A minibinder against a bacterial DUF3795 protein

Our target was a bacterial DUF3795 domain-containing protein, with this sequence: MDTGWLAACGLDCGPCEIRLAPADEVAARVVVDWFRSQGWLAEGEGMAQVLDRKMYCTGCLGSRETHWSADCWILTCCVDQRGHDNCAQCERFPCPRLVDWARQNEGYGAALARLQRLHAGSGMPPA

The binder was a 66-residue, three-helix miniprotein, which began as: SNAYYSAQDLHIALRAILRVVEAGNYDREILKKQYERFARLVEKLPEDDRESFESIMRRIRERLYP

Modelled complex:
Amino acid sequence: MDTGWLAACGLDCGPCEIRLAPADEVAARVVVDWFRSQGWLAEGEGMAQVLDRKMYCTGCLGSRETHWSADCWILTCCVDQRGHDNCAQCERFPCPRLVDWARQNEGYGAALARLQRLHAGSGMPPA
Amino acid sequence: SNAYYSAQDLHIALRAILRVVEAGNYDREILKKQYERFARLVEKLPEDDRESFESIMRRIRERLYP
Repeated sequence: MDTGWLAACGLDCGPCEIRLAPADEVAARVVVDWFRSQGWLAEGEGMAQVLDRKMYCTGCLGSRETHWSADCWILTCCVDQRGHDNCAQCERFPCPRLVDWARQNEGYGAALARLQRLHAGSGMPPA
Repeated sequence: SNAYYSAQDLHIALRAILRVVEAGNYDREILKKQYERFARLVEKLPEDDRESFESIMRRIRERLYP
């Protein structure tokens, strides 16, 4: 089943360079340049160090060692505690805690909207 | 605006710092300044989001302020 690279919170991780970098040269260049600009890689360091230091992401359903937000409360609640793939699968969706989180910025709002569309399609009664 | 940091942005930045300090090849003073800036931004987040940073921030501090 290809649901794309949807995060537990509804963010679309498909185009995320941190996730793509291990297998995509263009994304790798973006990540290395960004990390160098922040001082997280030295001038002579590159993708070899990114891989060795596990500075990439394998998604919310992957290893916590290669997760960019391993202690995220949404990930903890949704995946670890309730066993869901994303919050749209929760019987409490959309919970007030998630709604408040989504109001922090437009990207989070779009993530919630994406989950709302999935939820409506998963068990919707006649309108 | 784009001037503030979301909780996701802060998770990304702090995870990068954690991986760098764990690797042991870094400029301690540069990372301390970055860590302290991001820690102050975390304090501005809602309580639920702040709690999700406790473990990662402790792990970073153990390496930067031994």

The site on the target was rich in aromatic side chains, with W34, W73, W101 and Y108 in helices and W40 and W68 in loops. Among them lay charged residues such as E65, D71 and R97. The binder laid its first helix along Y108, W68 and W40, while its second helix met Q38 and W40, and its third reached W73, R97 and Q104. Every structure and every effect on binding here was computed, and none was measured. At each step, a variant was made from the best design so far, the working design, and compared with it.

We began with Q to L at position 34, in the second helix, which left the predicted hold on the target looser. The glutamine had hydrogen-bonded to target W40 and the backbone of Q38. A leucine side chain cannot make such bonds, which may be why the variant could not be placed reliably.

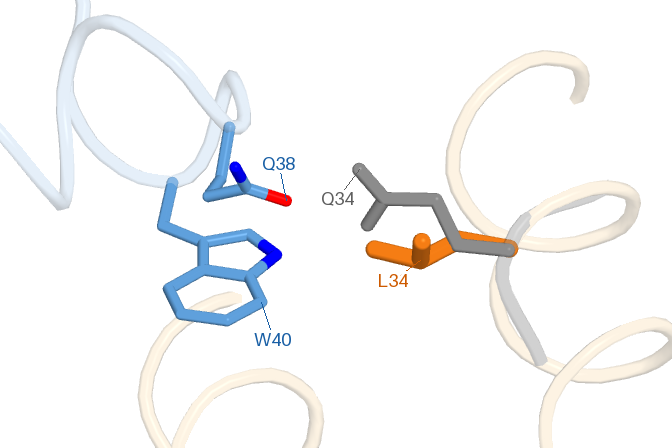
Q to L at position 34, laid onto the earlier pose, with the old side chain gray, the new one orange, and target Q38 and W40 blue. Throughout, dashed lines are the polar contacts of just the one model drawn; the text counts only contacts that most of the models share.

What the next mutation, S to R at position 55, did to predicted binding was improve it. The serine, in the third helix, had only grazed target D71. The longer, positive arginine lay against that aspartate and formed a salt bridge, the likely source of the gain. Binder S52 also gained hydrogen bonds to the target backbone, while binder S6 and Q8 drew back from target Y108. The arginine joined the working design.

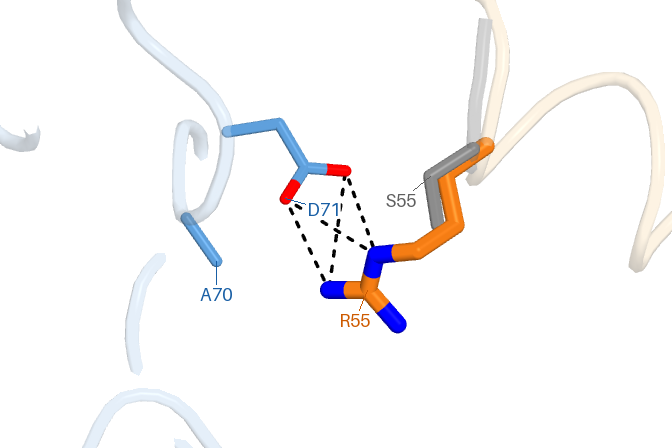
S to R at position 55, with target A70 and D71.

Then came Q to E at position 34, and the computed verdict was a badly impaired binder, with no trustworthy pose. Glutamate has nearly the shape of glutamine, but adds a charge and cannot donate a hydrogen bond. Taken with the leucine result, this suggested that target Q38 and W40 favored the neutral amide, so the glutamine stayed.

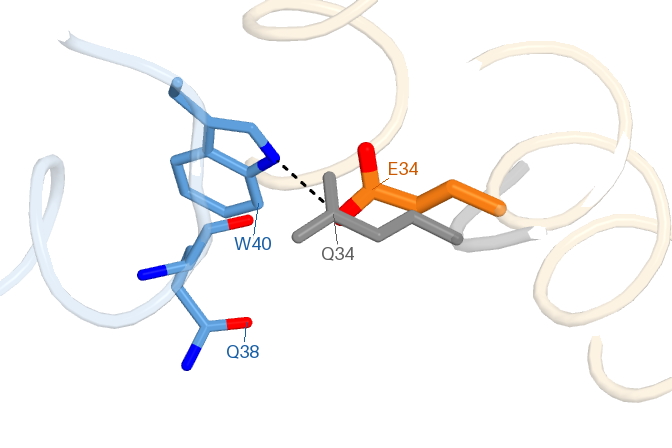
Q to E at position 34, with target Q38 and W40.

S to K at position 52, in the third helix, was classed as strongly reducing predicted affinity. The serine had hydrogen-bonded to the backbone of target D71 and W73. Lysine may have been too long for such close quarters, though its placement was too uncertain to tell.

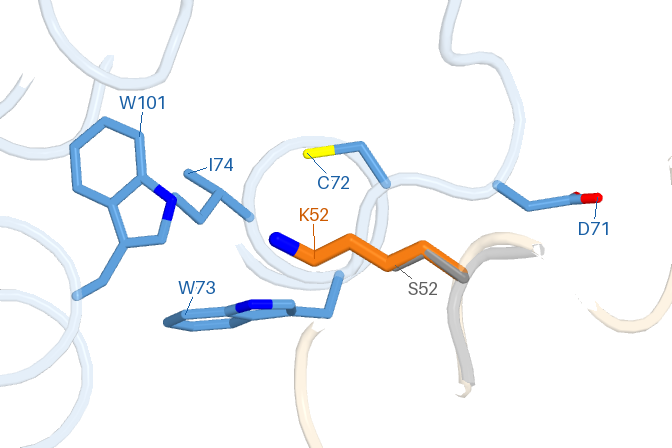
S to K at position 52, laid onto the earlier pose, with target D71, C72 and W73.

With D to Y at position 49, a turn away on that helix, predicted binding went far down. The aspartate had hydrogen-bonded to target Q104, and the variant found no settled position. A bulky ring probably fitted poorly where a short, charged group had been.

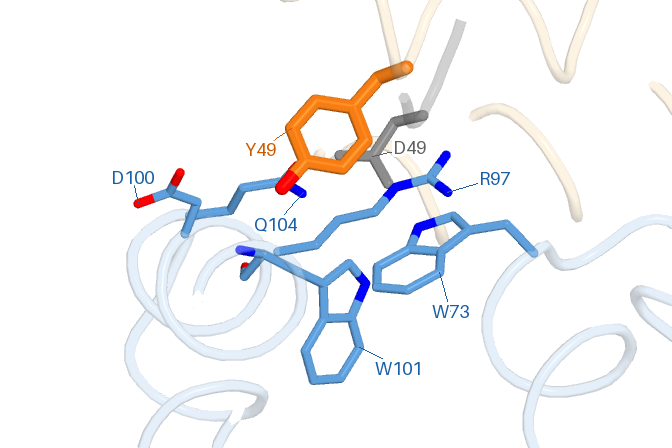
D to Y at position 49, with target W73, W101 and Q104.

The next step paired S to A at position 6 with Q to I at position 34, and left the modelled hold far looser. The serine, in the binder's opening loop, had hardly met target Y108, whereas the glutamine had its bonds to Q38 and W40. No dependable pose emerged. The earlier steps made position 34 the natural suspect, but neither of these mutations was tried alone.

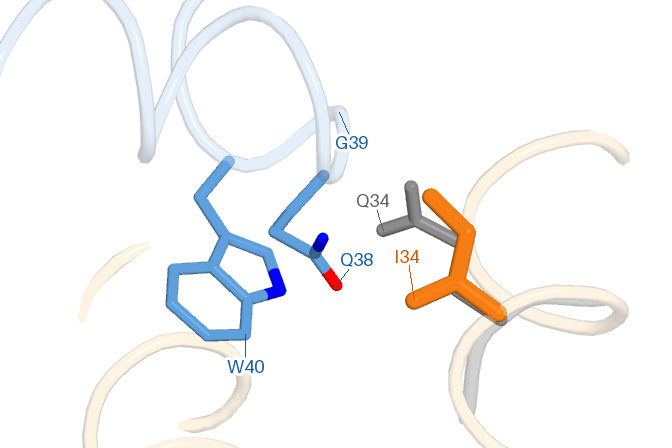
Q to I at position 34, with target Q38, G39 and W40.

What R to Y at position 19 and S to L at position 52 together did to predicted binding was reduce it sharply. The arginine, in the first helix, had rested on target M55 and hydrogen-bonded to the backbone of E65. Each mutation thus replaced a partner of the target backbone with a bulky, less polar group. The resulting pose was unreliable, and the blame could not be divided.

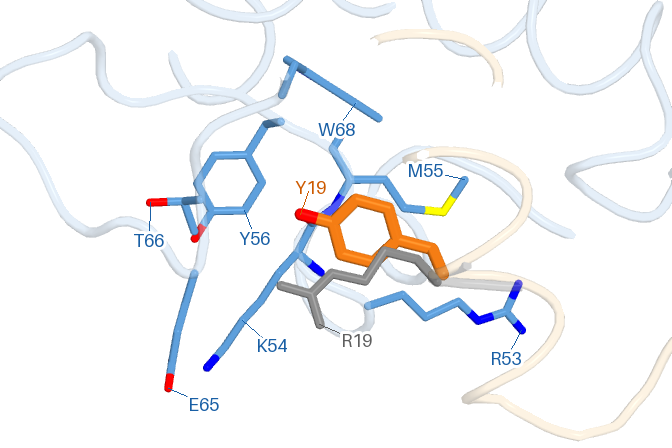
R to Y at position 19, laid onto the earlier pose, with target M55 and E65.

For S to A at position 52, the computed verdict was a much poorer binder, again without a credible placement. Alanine is serine without the hydroxyl, so crowding could hardly explain this one. Together with the lysine result, it suggested that the backbone around target D71 and W73 called for a partner both small and polar.

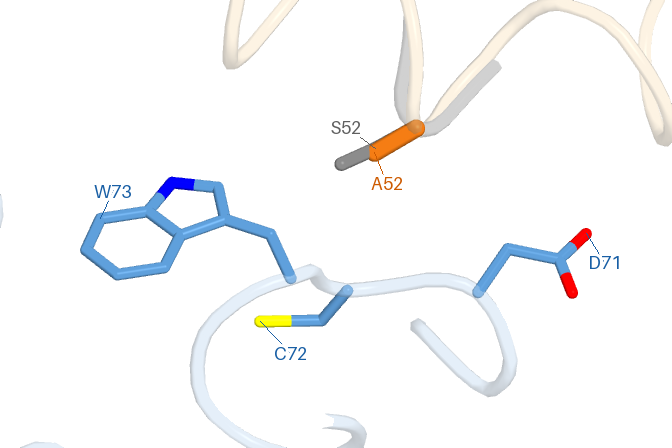
S to A at position 52, with target D71, C72 and W73.

Q to H at position 8, early in the first helix, was classed as enhancing predicted affinity. The glutamine had been only skimming target L11 and Y108. Histidine packed against them and hydrogen-bonded to Y108 through its side chain and its backbone. A flat ring with polar nitrogens plausibly suited a tyrosine neighbor. Elsewhere, binder R19 gained a salt bridge to target E65, and binder S52 lost its bonds to the target backbone, so those were evidently not indispensable. The histidine was carried forward.

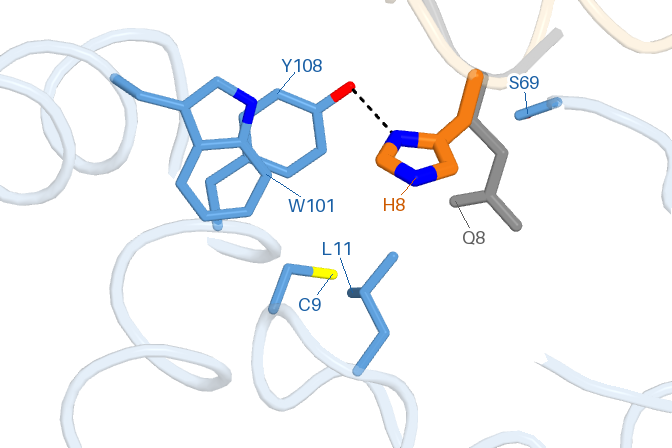
Q to H at position 8, with target L11 and Y108.

With R to K at position 19, predicted binding fell steeply. Lysine kept the contacts with target M55 and the E65 backbone, and added packing against K54. But the salt bridge to E65 disappeared, as did the side-chain hydrogen bond from binder H8 to target Y108. Positive charge alone was apparently not enough, and the reach of arginine's broad tip may have mattered.

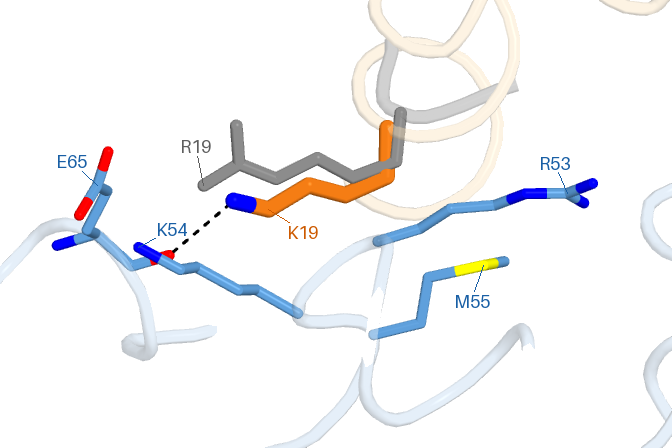
R to K at position 19, with target K54, M55 and E65.

D to M at position 49 left the expected hold far looser, and the pose undetermined. By now the aspartate was hydrogen-bonding to target W73 as well as Q104. Flexible methionine had failed like rigid tyrosine, which pointed to a need for the short, polar carboxylate.

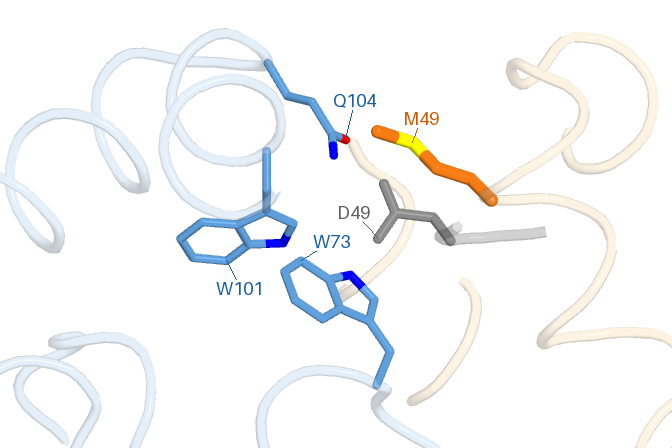
D to M at position 49, with target W73, W101 and Q104.

What I to L at position 12 did to computed binding was reduce it greatly. From the first helix, isoleucine had nestled against target I18, W34 and W68, while leucine kept only W68. Hydrogen bonds from binder A7 and H8 to target Y108 went too, along with the salt bridge from binder R19. These side chains differ only in where they branch, so this hydrophobic patch seemed to select for shape.

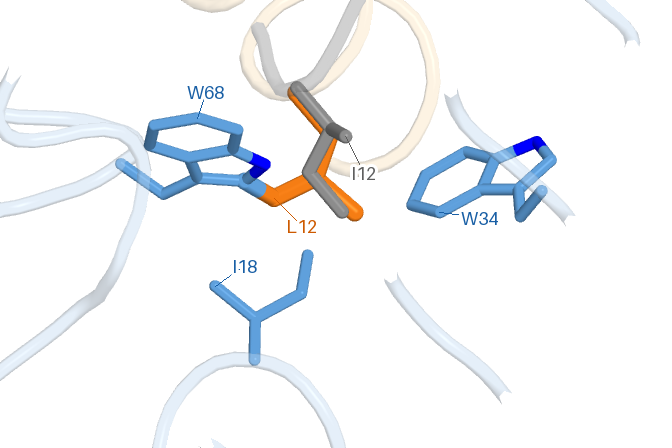
I to L at position 12, with target I18, W34 and W68.

Next was L to M at position 31, in the second helix, and the predicted verdict was an improved binder. Leucine had brushed target W40, and methionine merely brushed G39. Binder R19 lost its salt bridge, and binder N25 its hydrogen bond to target E45. The contacts did not explain the gain, but methionine entered the working design.

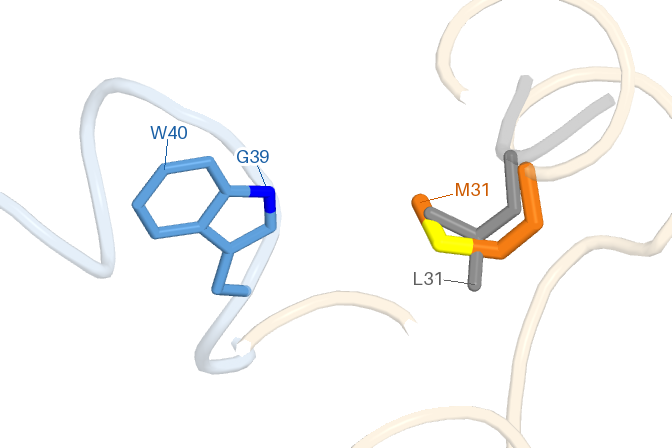
L to M at position 31, with target G39 and W40.

R to Y at position 15, made together with I to L at position 30, was classed as enhancing modelled affinity. In the first helix, the arginine had lain on target W68 and hydrogen-bonded to the E65 backbone. Tyrosine did the same, and added packing against H67 and a bond to the K54 backbone, a natural combination for a ring tipped with a hydroxyl. In the second helix, the isoleucine had made no lasting contact, and leucine only grazed target Q38 and G39. Binder M31 now settled against target W40, and binder S52 against D71, while binder D49 lost its bond to W73. Both mutations were kept, and neither could be credited alone.

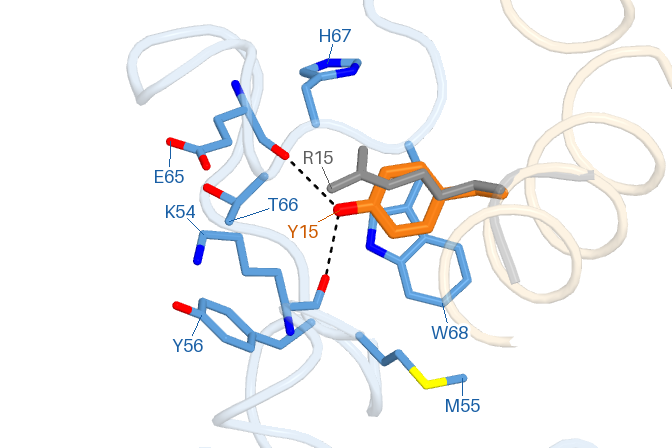
R to Y at position 15, with target K54, E65, H67 and W68.

With Y to D at position 15, predicted binding dropped a long way, and no convincing pose remained. Aspartate offered no ring for target H67 and W68, and was probably too short to reach the backbone as tyrosine had. Its charge may also have been unwelcome near target E65.

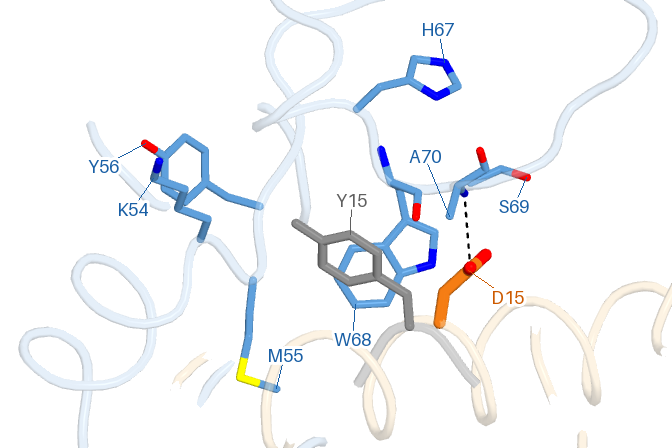
Y to D at position 15, with target K54, H67 and W68.

I to V at position 17, in the first helix, left the predicted hold about as it was. Either side chain made only glancing contact with target W40, so trimming a carbon presumably cost little. Some contacts slipped elsewhere, including that of binder A13 with W40, and the working design kept its isoleucine.

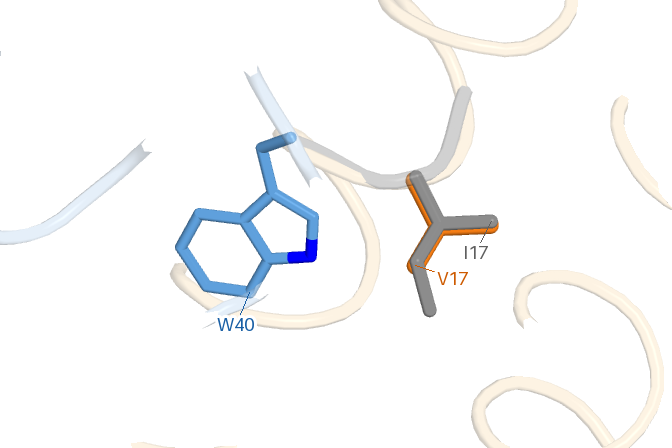
I to V at position 17, with target W40.

What R to N at position 55 did to predicted binding was essentially nothing. The salt bridge with target D71 became a hydrogen bond, and binder D49 regained its bond to target W73. Recalling the original serine, we could infer that a polar group reaching D71 mattered more than the charge itself. The arginine remained.

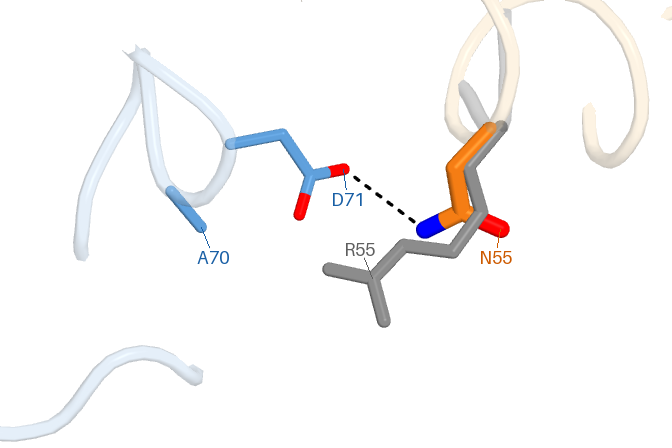
R to N at position 55, with target A70 and D71.

For D to H at position 49, the computed verdict was a severely impaired binder. Histidine leaned on target W101 but gave up the hydrogen bond to Q104. Binder Y4 also let go of target N105, and binder H8 lost its side-chain bond to Y108. New packing apparently could not replace the aspartate, in keeping with the tyrosine and methionine results.

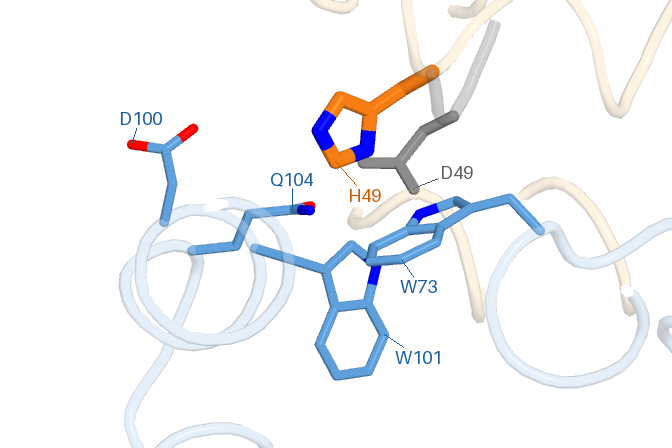
D to H at position 49, with target W73, W101 and Q104.

A to M at position 13, in the first helix, was classed as neutral for predicted affinity. Methionine sat against target W40 as alanine had. Binder V20 gained contact with target M55, while binder Y4 and H8 lost some of theirs. The extra bulk seemed tolerated without benefit, and the alanine stayed.

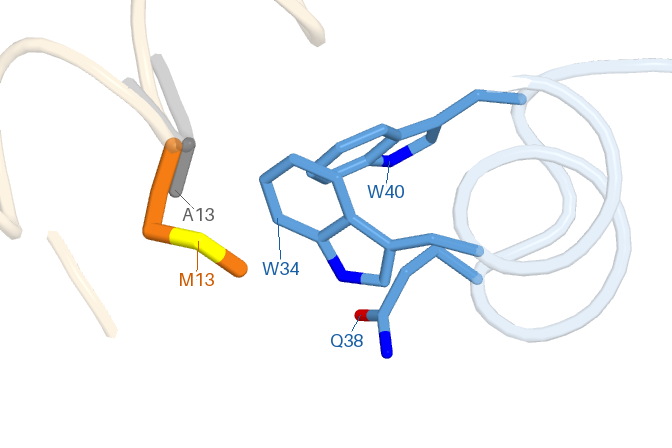
A to M at position 13, with target W34, Q38 and W40.

The best design overall therefore carried Q to H at position 8, R to Y at position 15, I to L at position 30, L to M at position 31 and S to R at position 55. It was predicted to bind far better than the start, with a confidently modelled interface.

Its sequence was: SNAYYSAHDLHIALYAILRVVEAGNYDRELMKKQYERFARLVEKLPEDDRESFERIMRRIRERLYP

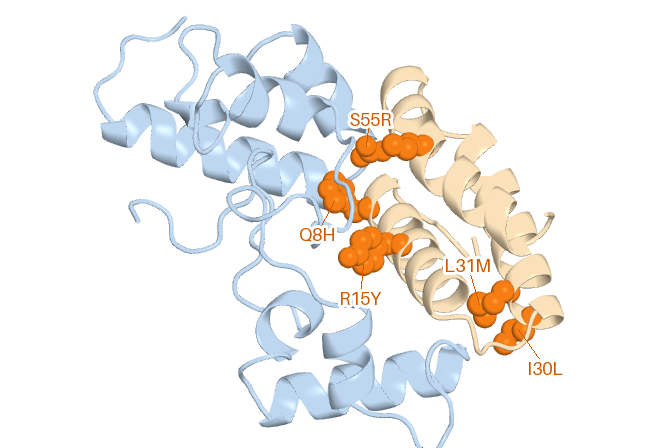
The whole final complex, with the target pale blue, the binder pale orange, and side chains that differ from the start as orange spheres.

So what did this target want from a binder? Along the first helix, the predictions favored rings able to pack and hydrogen-bond at once: histidine at position 8 against target L11 and Y108, and tyrosine at position 15 against H67 and W68, though that one arrived with leucine at position 30. They favored isoleucine at position 12 against target W34 and W68, and arginine at position 19 beside M55 and E65. Around target W40, they preferred methionine at position 31 and glutamine's amide at position 34, while positions 13 and 17 accepted the hydrophobic swaps tried.

On the third helix, the predictions favored polar partners: aspartate at position 49 for target Q104, a small serine at position 52, and arginine or asparagine at position 55 for D71. The things to avoid were larger side chains at positions 49 and 52, a hydrophobic one at position 34, and an acid at position 15 or 34. Even conservative mutations deserved caution, since leucine at position 12, lysine at position 19 and alanine at position 52 each cost a great deal of predicted binding.